Side-chain swaps in a minibinder against a bacterial archease domain-containing protein

The starting design is a helical minibinder of 67 residues that lays its third helix along a bacterial archease domain-containing protein.

Target sequence: MNAPRWEHFPHQGDVGVRGLGASMEEAFCGAALALTATIADLDTVAPKERVEVKCSAPDKELLLVEWLNALVFEMATRQMLFSHFAVSIEDEHLVGEAWGEPVDRSKHDPAVEVKGATLSELHVERRPEGLWIAQCIVDV

Starting binder: MSAKERRYRARAELLERLLATDGGVSDEEMAAYLLKVMDPALADAYVAFLRRQYAYLNGLRKVYENQ

The predicted pose of the binder on its target:
């Protein structure tokens, strides 16, 4: 019910990922869900094991890039997929938690390998109505 | 577009070029380029950010090469 909101948006041969929420932290969690949804069906990924990441960057937009690239790195090096996230941000420092499980090809049927988050269509902003968005293009 | 938007675009273009060097530019050279388009007080943070991106990309490359 109260999972972070996310969307995909088209961008040529690559994928736009967008998180939405009442806070920047919620929007970052949504962006991570959108990232994982590019690879596999989120409903197939059990949140069994916790992984912590720490990120920092010169501004909130580059912090999103750092967050998503840290997740891509962890998924690749650990051979895991994540389906739940929590994020705490203070002064462009991020402590993130991701829950997931080892990749099982028959269970998860991964569609693509993400090469990384890019600087294209990169926005982290609060809309006038108060909704935060966090988005960029991911290279697949 | 506004002056603020032009500065952000110039910064993004520079960062993309520096990322494409794959760590082949020294920290001092990176800082010198960055000072042309952004607040000098932030140059070290941008260099650190770029170094982390290089590390992520290198790690991914190694995983994919071993598969």
């Amino acid at each position: 019910m109260n999972a972070p909101r996310w969307e995909h948006f088209p961008h040529q041969g690559d994928v736009g990922v967008r998180g939405l929420g009442a806070s920047m932290e919620e929007a970052f969690c949504g962006a991570a869900l959108a990232l994982t949804a590019t690879i596999a069906d989120l409903d197939t990924v059990a949140p069994k094991e916790r992984v912590e990441v720490k990120c920092s960057a010169p501004d909130k937009e580059l912090l999103l890039v750092e967050w998503l690239n840290a997740l891509v790195f962890e998924m690749a090096t650990r051979q895991m997929l994540f389906s739940h996230f929590a994020v705490s941000i203070e002064d462009e420092h991020l402590v993130g938690e991701a829950w997931g499980e080892p990749v099982d090809r028959s269970k998860h049927d991964p569609a693509v390998e993400v090469k990384g988050a890019t600087l294209s269509e990169l926005h982290v902003e609060r809309r006038p109505e108060g909704l935060w968005i966090a988005q960029c293009i991911v290279d697949v | 577009m506004s002056a603020k938007e032009r500065r952000y675009r110039a910064r993004a273009e520079l960062l993309e070029r520096l990322l494409a060097t794959d760590g082949g530019v020294s920290d001092e050279e990176m800082a010198a380029y960055l000072l042309k388009v952004m607040d000098p007080a932030l140059a070290d943070a941008y260099v650190a950010f770029l170094r982390r991106q290089y590390a992520y990309l290198n790690g991914l490359r190694k995983v994919y090469e071993n598969q």

Binder residues Ala45, Tyr46 and Phe49 gather at a nonpolar patch around target Pro58 and Leu62. Further along helix 3, Arg52, Gln53 and Tyr56 make polar bonds to target Glu66, while binder Leu60, Val63 and Tyr64 reach target Val72, Ala76 and Glu113, respectively. Helix 1 adds contacts with target Asp59, Leu62 and Leu119. All structures and outcomes here are computed, not measured in a laboratory.

Each step swaps binder residues in the baseline, the best design so far.

What happens with Ala45 to Val, Arg52 to Asn and Gln53 to Tyr?

Prediction: Binding is greatly reduced in the model, and no reliable pose emerges. Neutral Asn cannot keep Arg52's salt bridge to target Glu66, and bulky Tyr may disrupt Gln53's hydrogen bonds, though the effects cannot be separated.

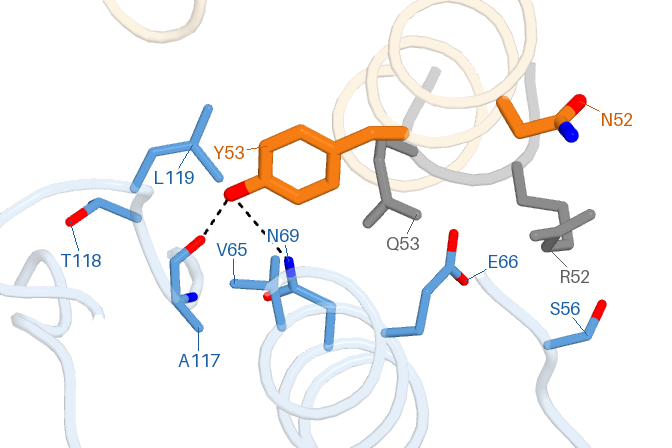
Gln53 to Tyr and Arg52 to Asn near target Ser56, Glu66 and Asn69, with old side chains gray, new ones orange and target residues blue. Dashes in these pictures mark polar contacts in a single prediction; some don't hold up in repeat predictions, and the text doesn't count them.

How does Tyr46 to Ile fare?

Prediction: It is computed to be highly unfavorable, leaving the binder's placement uncertain. The tyrosine ring rests on target Pro58 and Leu62, and shorter Ile may cover too little of them in this design.

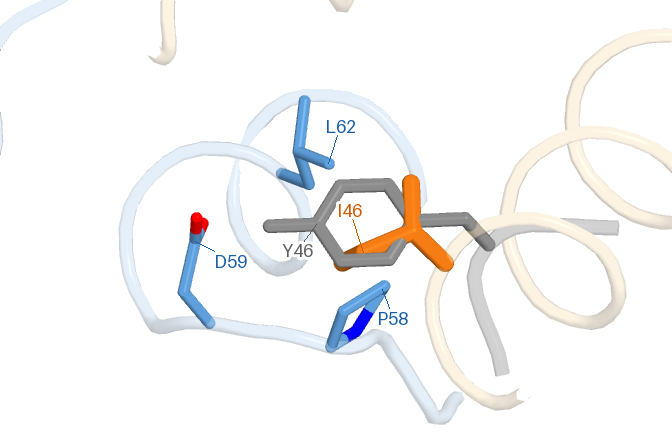
Tyr46 to Ile, overlaid on the baseline pose, near target Pro58 and Leu62.

What about Leu60 to Val, late in helix 3?

Prediction: The swap is predicted to be advantageous and enters the baseline. Leu meets only target Val72, whereas Val also meets Phe73, Ala76 and Lys115. Its compact shape probably fits better, although binder Tyr56 loses its hydrogen bond to target Glu66.

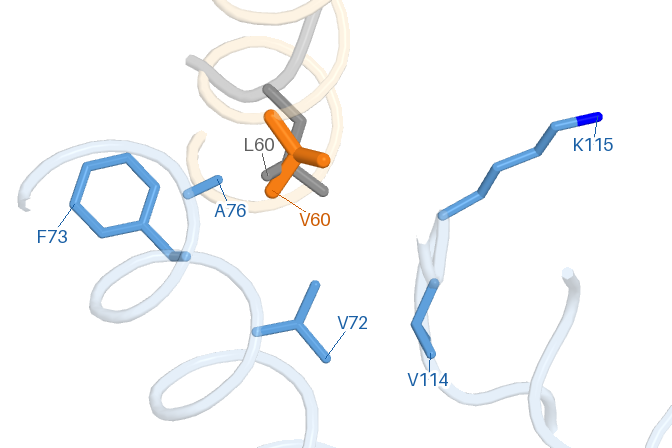
Leu60 to Val among target Val72, Phe73, Ala76 and Lys115.

What follows from Ala55 to Gly with Val63 to Ala?

Prediction: Predicted binding is essentially unchanged, so the baseline stays. Position 55 only grazes target Phe73 either way, and Ala63 still reaches target Ala76 and Thr77, suggesting that little bulk is needed there.

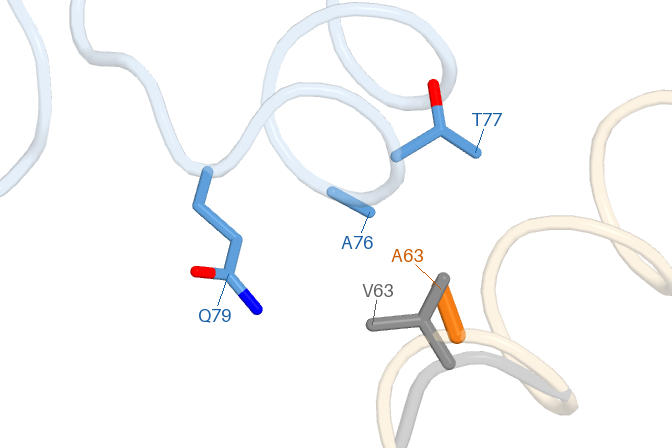
Val63 to Ala beside target Ala76 and Thr77.

How do Tyr46 to Met, Gln53 to Tyr and Tyr64 to Met act together?

Prediction: This variant is far less likely to bind, by the model, and has no dependable pose. The old residues contact target Pro58, Glu66 and Glu113, respectively, so the middle and both ends of the interface may be disturbed.

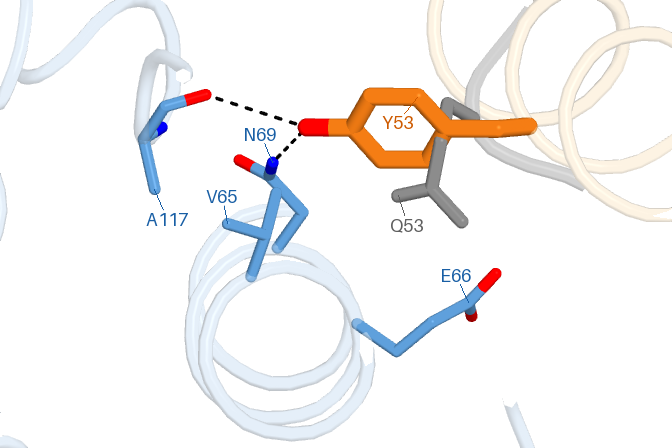
Gln53 to Tyr near target Glu66 and Asn69.

What comes of Lys36 to Gln, Phe49 to Ser and Arg51 to Leu?

Prediction: The set is predicted to be severely damaging, with no settled pose. Of the three, only Phe49 has steady contacts, with target Ala57, Pro58, Leu62 and Val65. Small, polar Ser on that nonpolar patch is the likeliest cause.

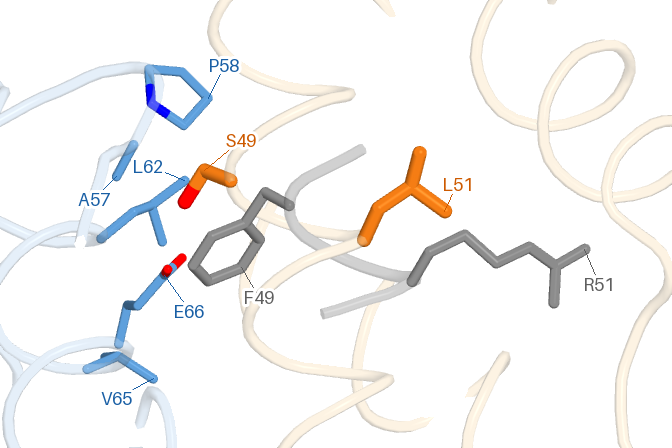
Phe49 to Ser and Arg51 to Leu, overlaid on the baseline pose, with target Pro58, Leu62 and Val65.

And Tyr56 to Phe with Tyr64 to Glu?

Prediction: Predicted binding is sharply reduced, and the pose is uncertain. Phe keeps the ring that lies against target Asn69 and Phe73. Glu64 would put a negative charge beside target Glu113, so repulsion is plausible, but neither swap is isolated.

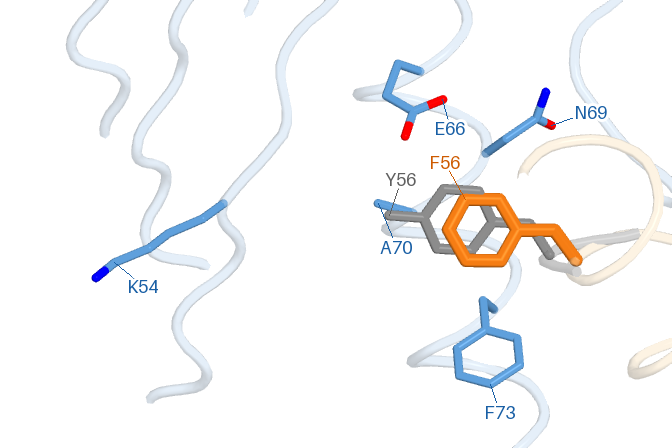
Tyr56 to Phe against target Glu66, Asn69 and Phe73.

What does Gln67 to Asn do at the binder's tip?

Prediction: It is predicted to be tolerated, and the baseline stands. Gln only brushes target Gln79 and Glu113, and shorter Asn makes no lasting contact, so little seems to be at stake.

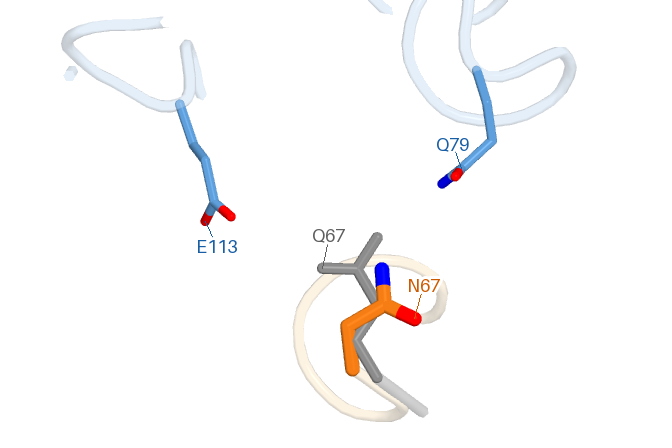
Gln67 to Asn near target Gln79 and Glu113.

How about Gln53 to His with Gln67 to Leu?

Prediction: The pair is computed to be strongly unfavorable and yields no trustworthy pose. Since position 67 hardly engages the target, suspicion falls on His53, whose rigid ring may not reproduce Gln's hydrogen bonds to target Glu66 and Asn69.

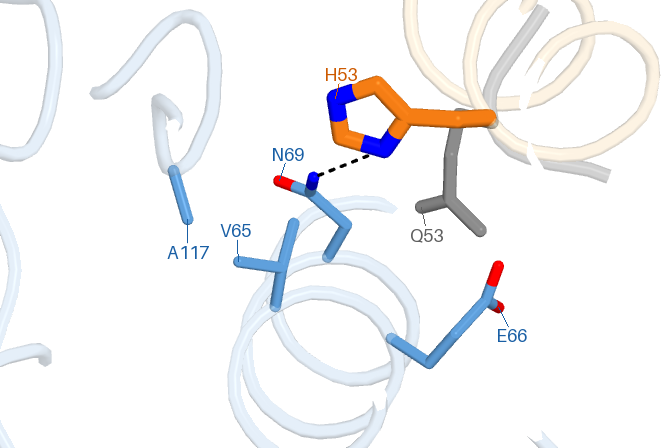
Gln53 to His near target Glu66 and Asn69.

What results from Ala31 to Arg, in helix 2, with Tyr46 to Ile?

Prediction: Predicted binding is greatly improved, and both swaps join the baseline. Arg31 has no steady target contact. Ile46 keeps target Pro58 but loses Leu62 and a hydrogen bond to Asp59, while binder Phe49 gains target Leu119. These contacts do not explain the gain. Ile46 fares badly without Arg31 and Val60, so its effect apparently depends on context.

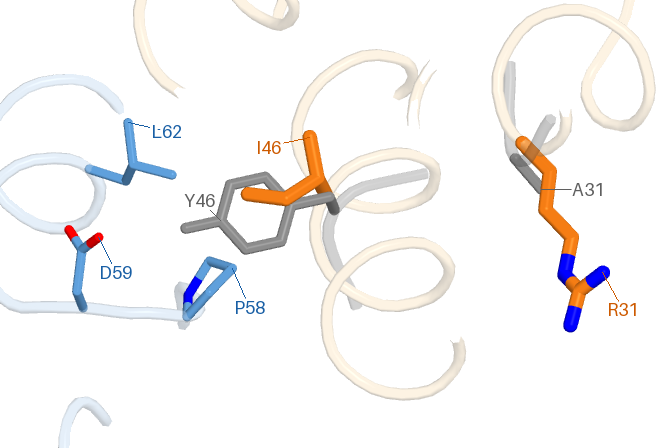
Tyr46 to Ile and Ala31 to Arg, with target Pro58, Asp59 and Leu62.

Where does Tyr56 to Val lead?

Prediction: Computed binding is about the same, and Tyr stays. Val holds target Asn69 and Phe73 but gives up Glu66 and Ala70. Other contacts shift and may compensate, with binder Phe49 moving from target Ala57 and Pro58 to Glu66.

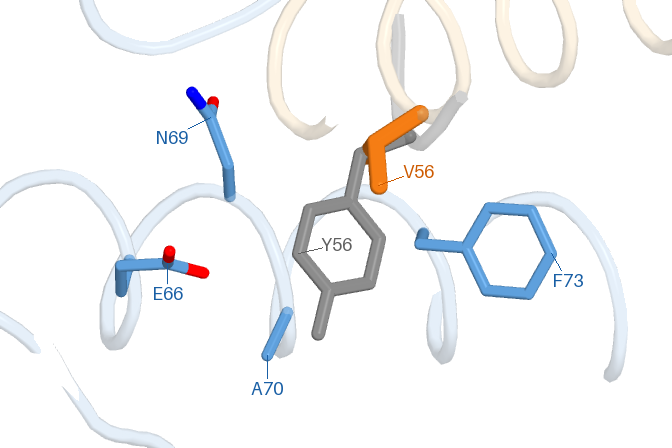
Tyr56 to Val beside target Glu66, Asn69, Ala70 and Phe73.

What is the effect of Leu15 to Ala with Val60 to Ser?

Prediction: The design is much less likely to bind, by the model, and lacks a clear pose. Ala shortens the side chain touching target Leu119, and Ser brings a hydroxyl to nonpolar target Val72 and Phe73. Either could weaken hydrophobic packing.

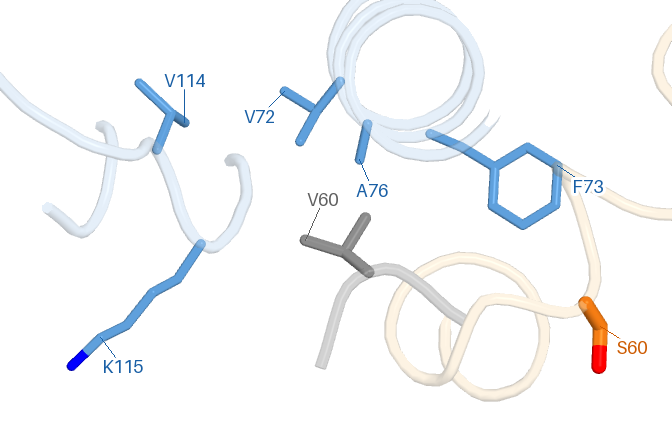
Val60 to Ser, overlaid on the baseline pose, near target Val72, Phe73 and Ala76.

What happens with Arg9 to Ala, Arg11 to Tyr and Ile46 to Tyr?

Prediction: The trio is computed to be favorable and becomes the baseline. Position 9 stays off the interface, position 11 trades a salt bridge with target Asp59 and contact with Leu62 for packing against Leu119, and binder Tyr46 regains target Leu62. Binder Lys4 now pairs with target Glu61, and binder Tyr8 engages target Asp59 and Leu62. Broader contact from helix 1 may account for the gain.

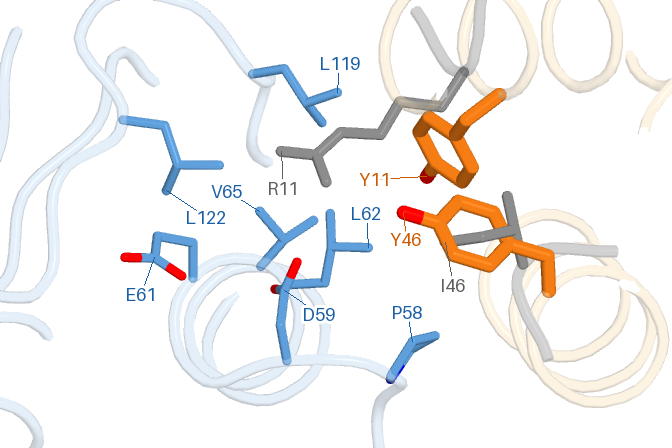
Arg11 to Tyr and Ile46 to Tyr near target Pro58, Asp59, Leu62 and Leu119.

How do Gly59 to Glu and Tyr64 to Phe fare?

Prediction: They are predicted to be tolerated, without displacing the baseline. Glu59 leans on target Phe73. Phe64, lacking a hydroxyl, loses the hydrogen bond to the target Val114 backbone but lies against Glu113, Val114 and Lys115, so the ring may suffice.

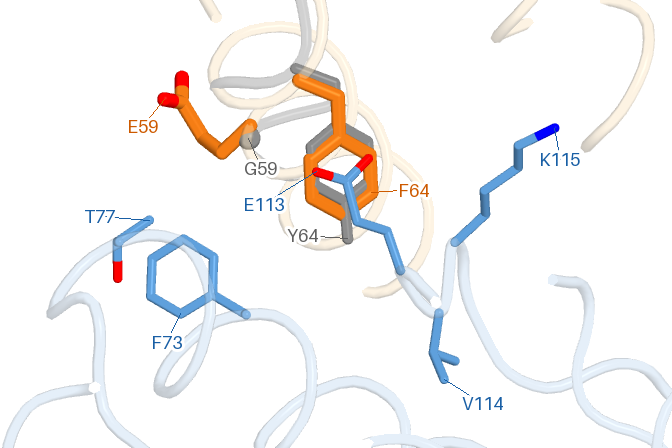
Tyr64 to Phe and Gly59 to Glu near target Phe73, Glu113 and Val114.

What about Ala45 to Ile?

Prediction: Modelled binding is effectively unchanged, and Ala stays. Ile makes fuller contact with target Pro58, but more nonpolar bulk here apparently adds little.

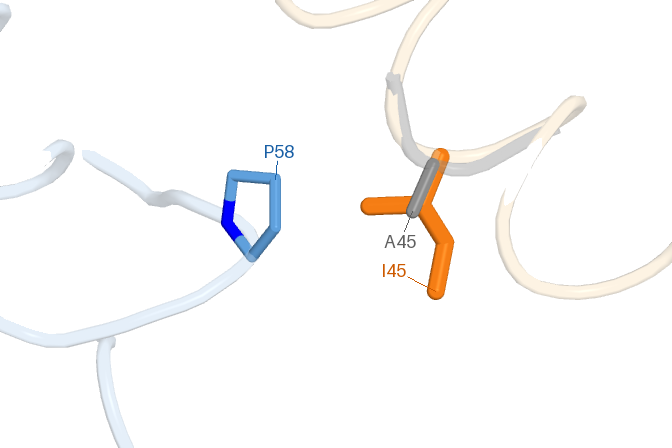
Ala45 to Ile beside target Pro58.

What follows from Arg52 to Lys with Leu57 to Met?

Prediction: The pair is computed to be roughly neutral and is not carried forward. Lys, also positive, preserves the salt bridge to target Glu66 and the hydrogen bonds to Ser56. Met, like Leu, only skims target Asn69, Lys115 and Gly116. Binder Tyr56 gains a hydrogen bond to target Glu66 as binder Gln53 loses one.

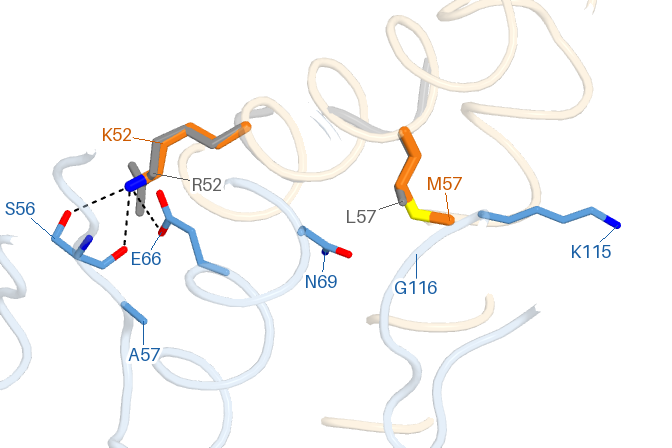
Arg52 to Lys and Leu57 to Met near target Ser56, Glu66 and Lys115.

The best design overall carries Arg9 to Ala, Arg11 to Tyr, Ala31 to Arg and Leu60 to Val, with Tyr46 restored. By the model, it is far more likely to bind than the starting design.

Final binder: MSAKERRYAAYAELLERLLATDGGVSDEEMRAYLLKVMDPALADAYVAFLRRQYAYLNGVRKVYENQ

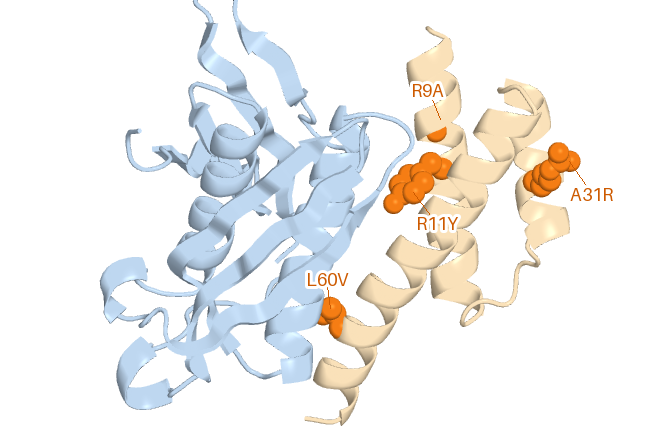
The final complex, with the target pale blue, the binder pale orange and side chains that differ from the start as orange spheres.

Against this target, the predictions favor a helix with a polar middle between nonpolar contacts. At one end, binder Phe49 covers target Pro58 and Leu62, helped by Tyr46 or, in some settings, Ile46. In the middle, a positive Arg or Lys at binder position 52 pairs with target Glu66, and binder Gln53 hydrogen-bonds to target Glu66 and Asn69. Beyond them, the model prefers compact Val at binder position 60 and accepts Tyr or Phe at 64. Lys4, Tyr8 and Tyr11 of helix 1 widen the interface, while binder positions 45, 56, 63 and 67 allow some change in size.

The predictions disfavor designs with Ser at binder position 49 or 60, Asn at 52, Tyr or His at 53, or Met or Glu at 64, though each of these warnings rests on swaps made in combination.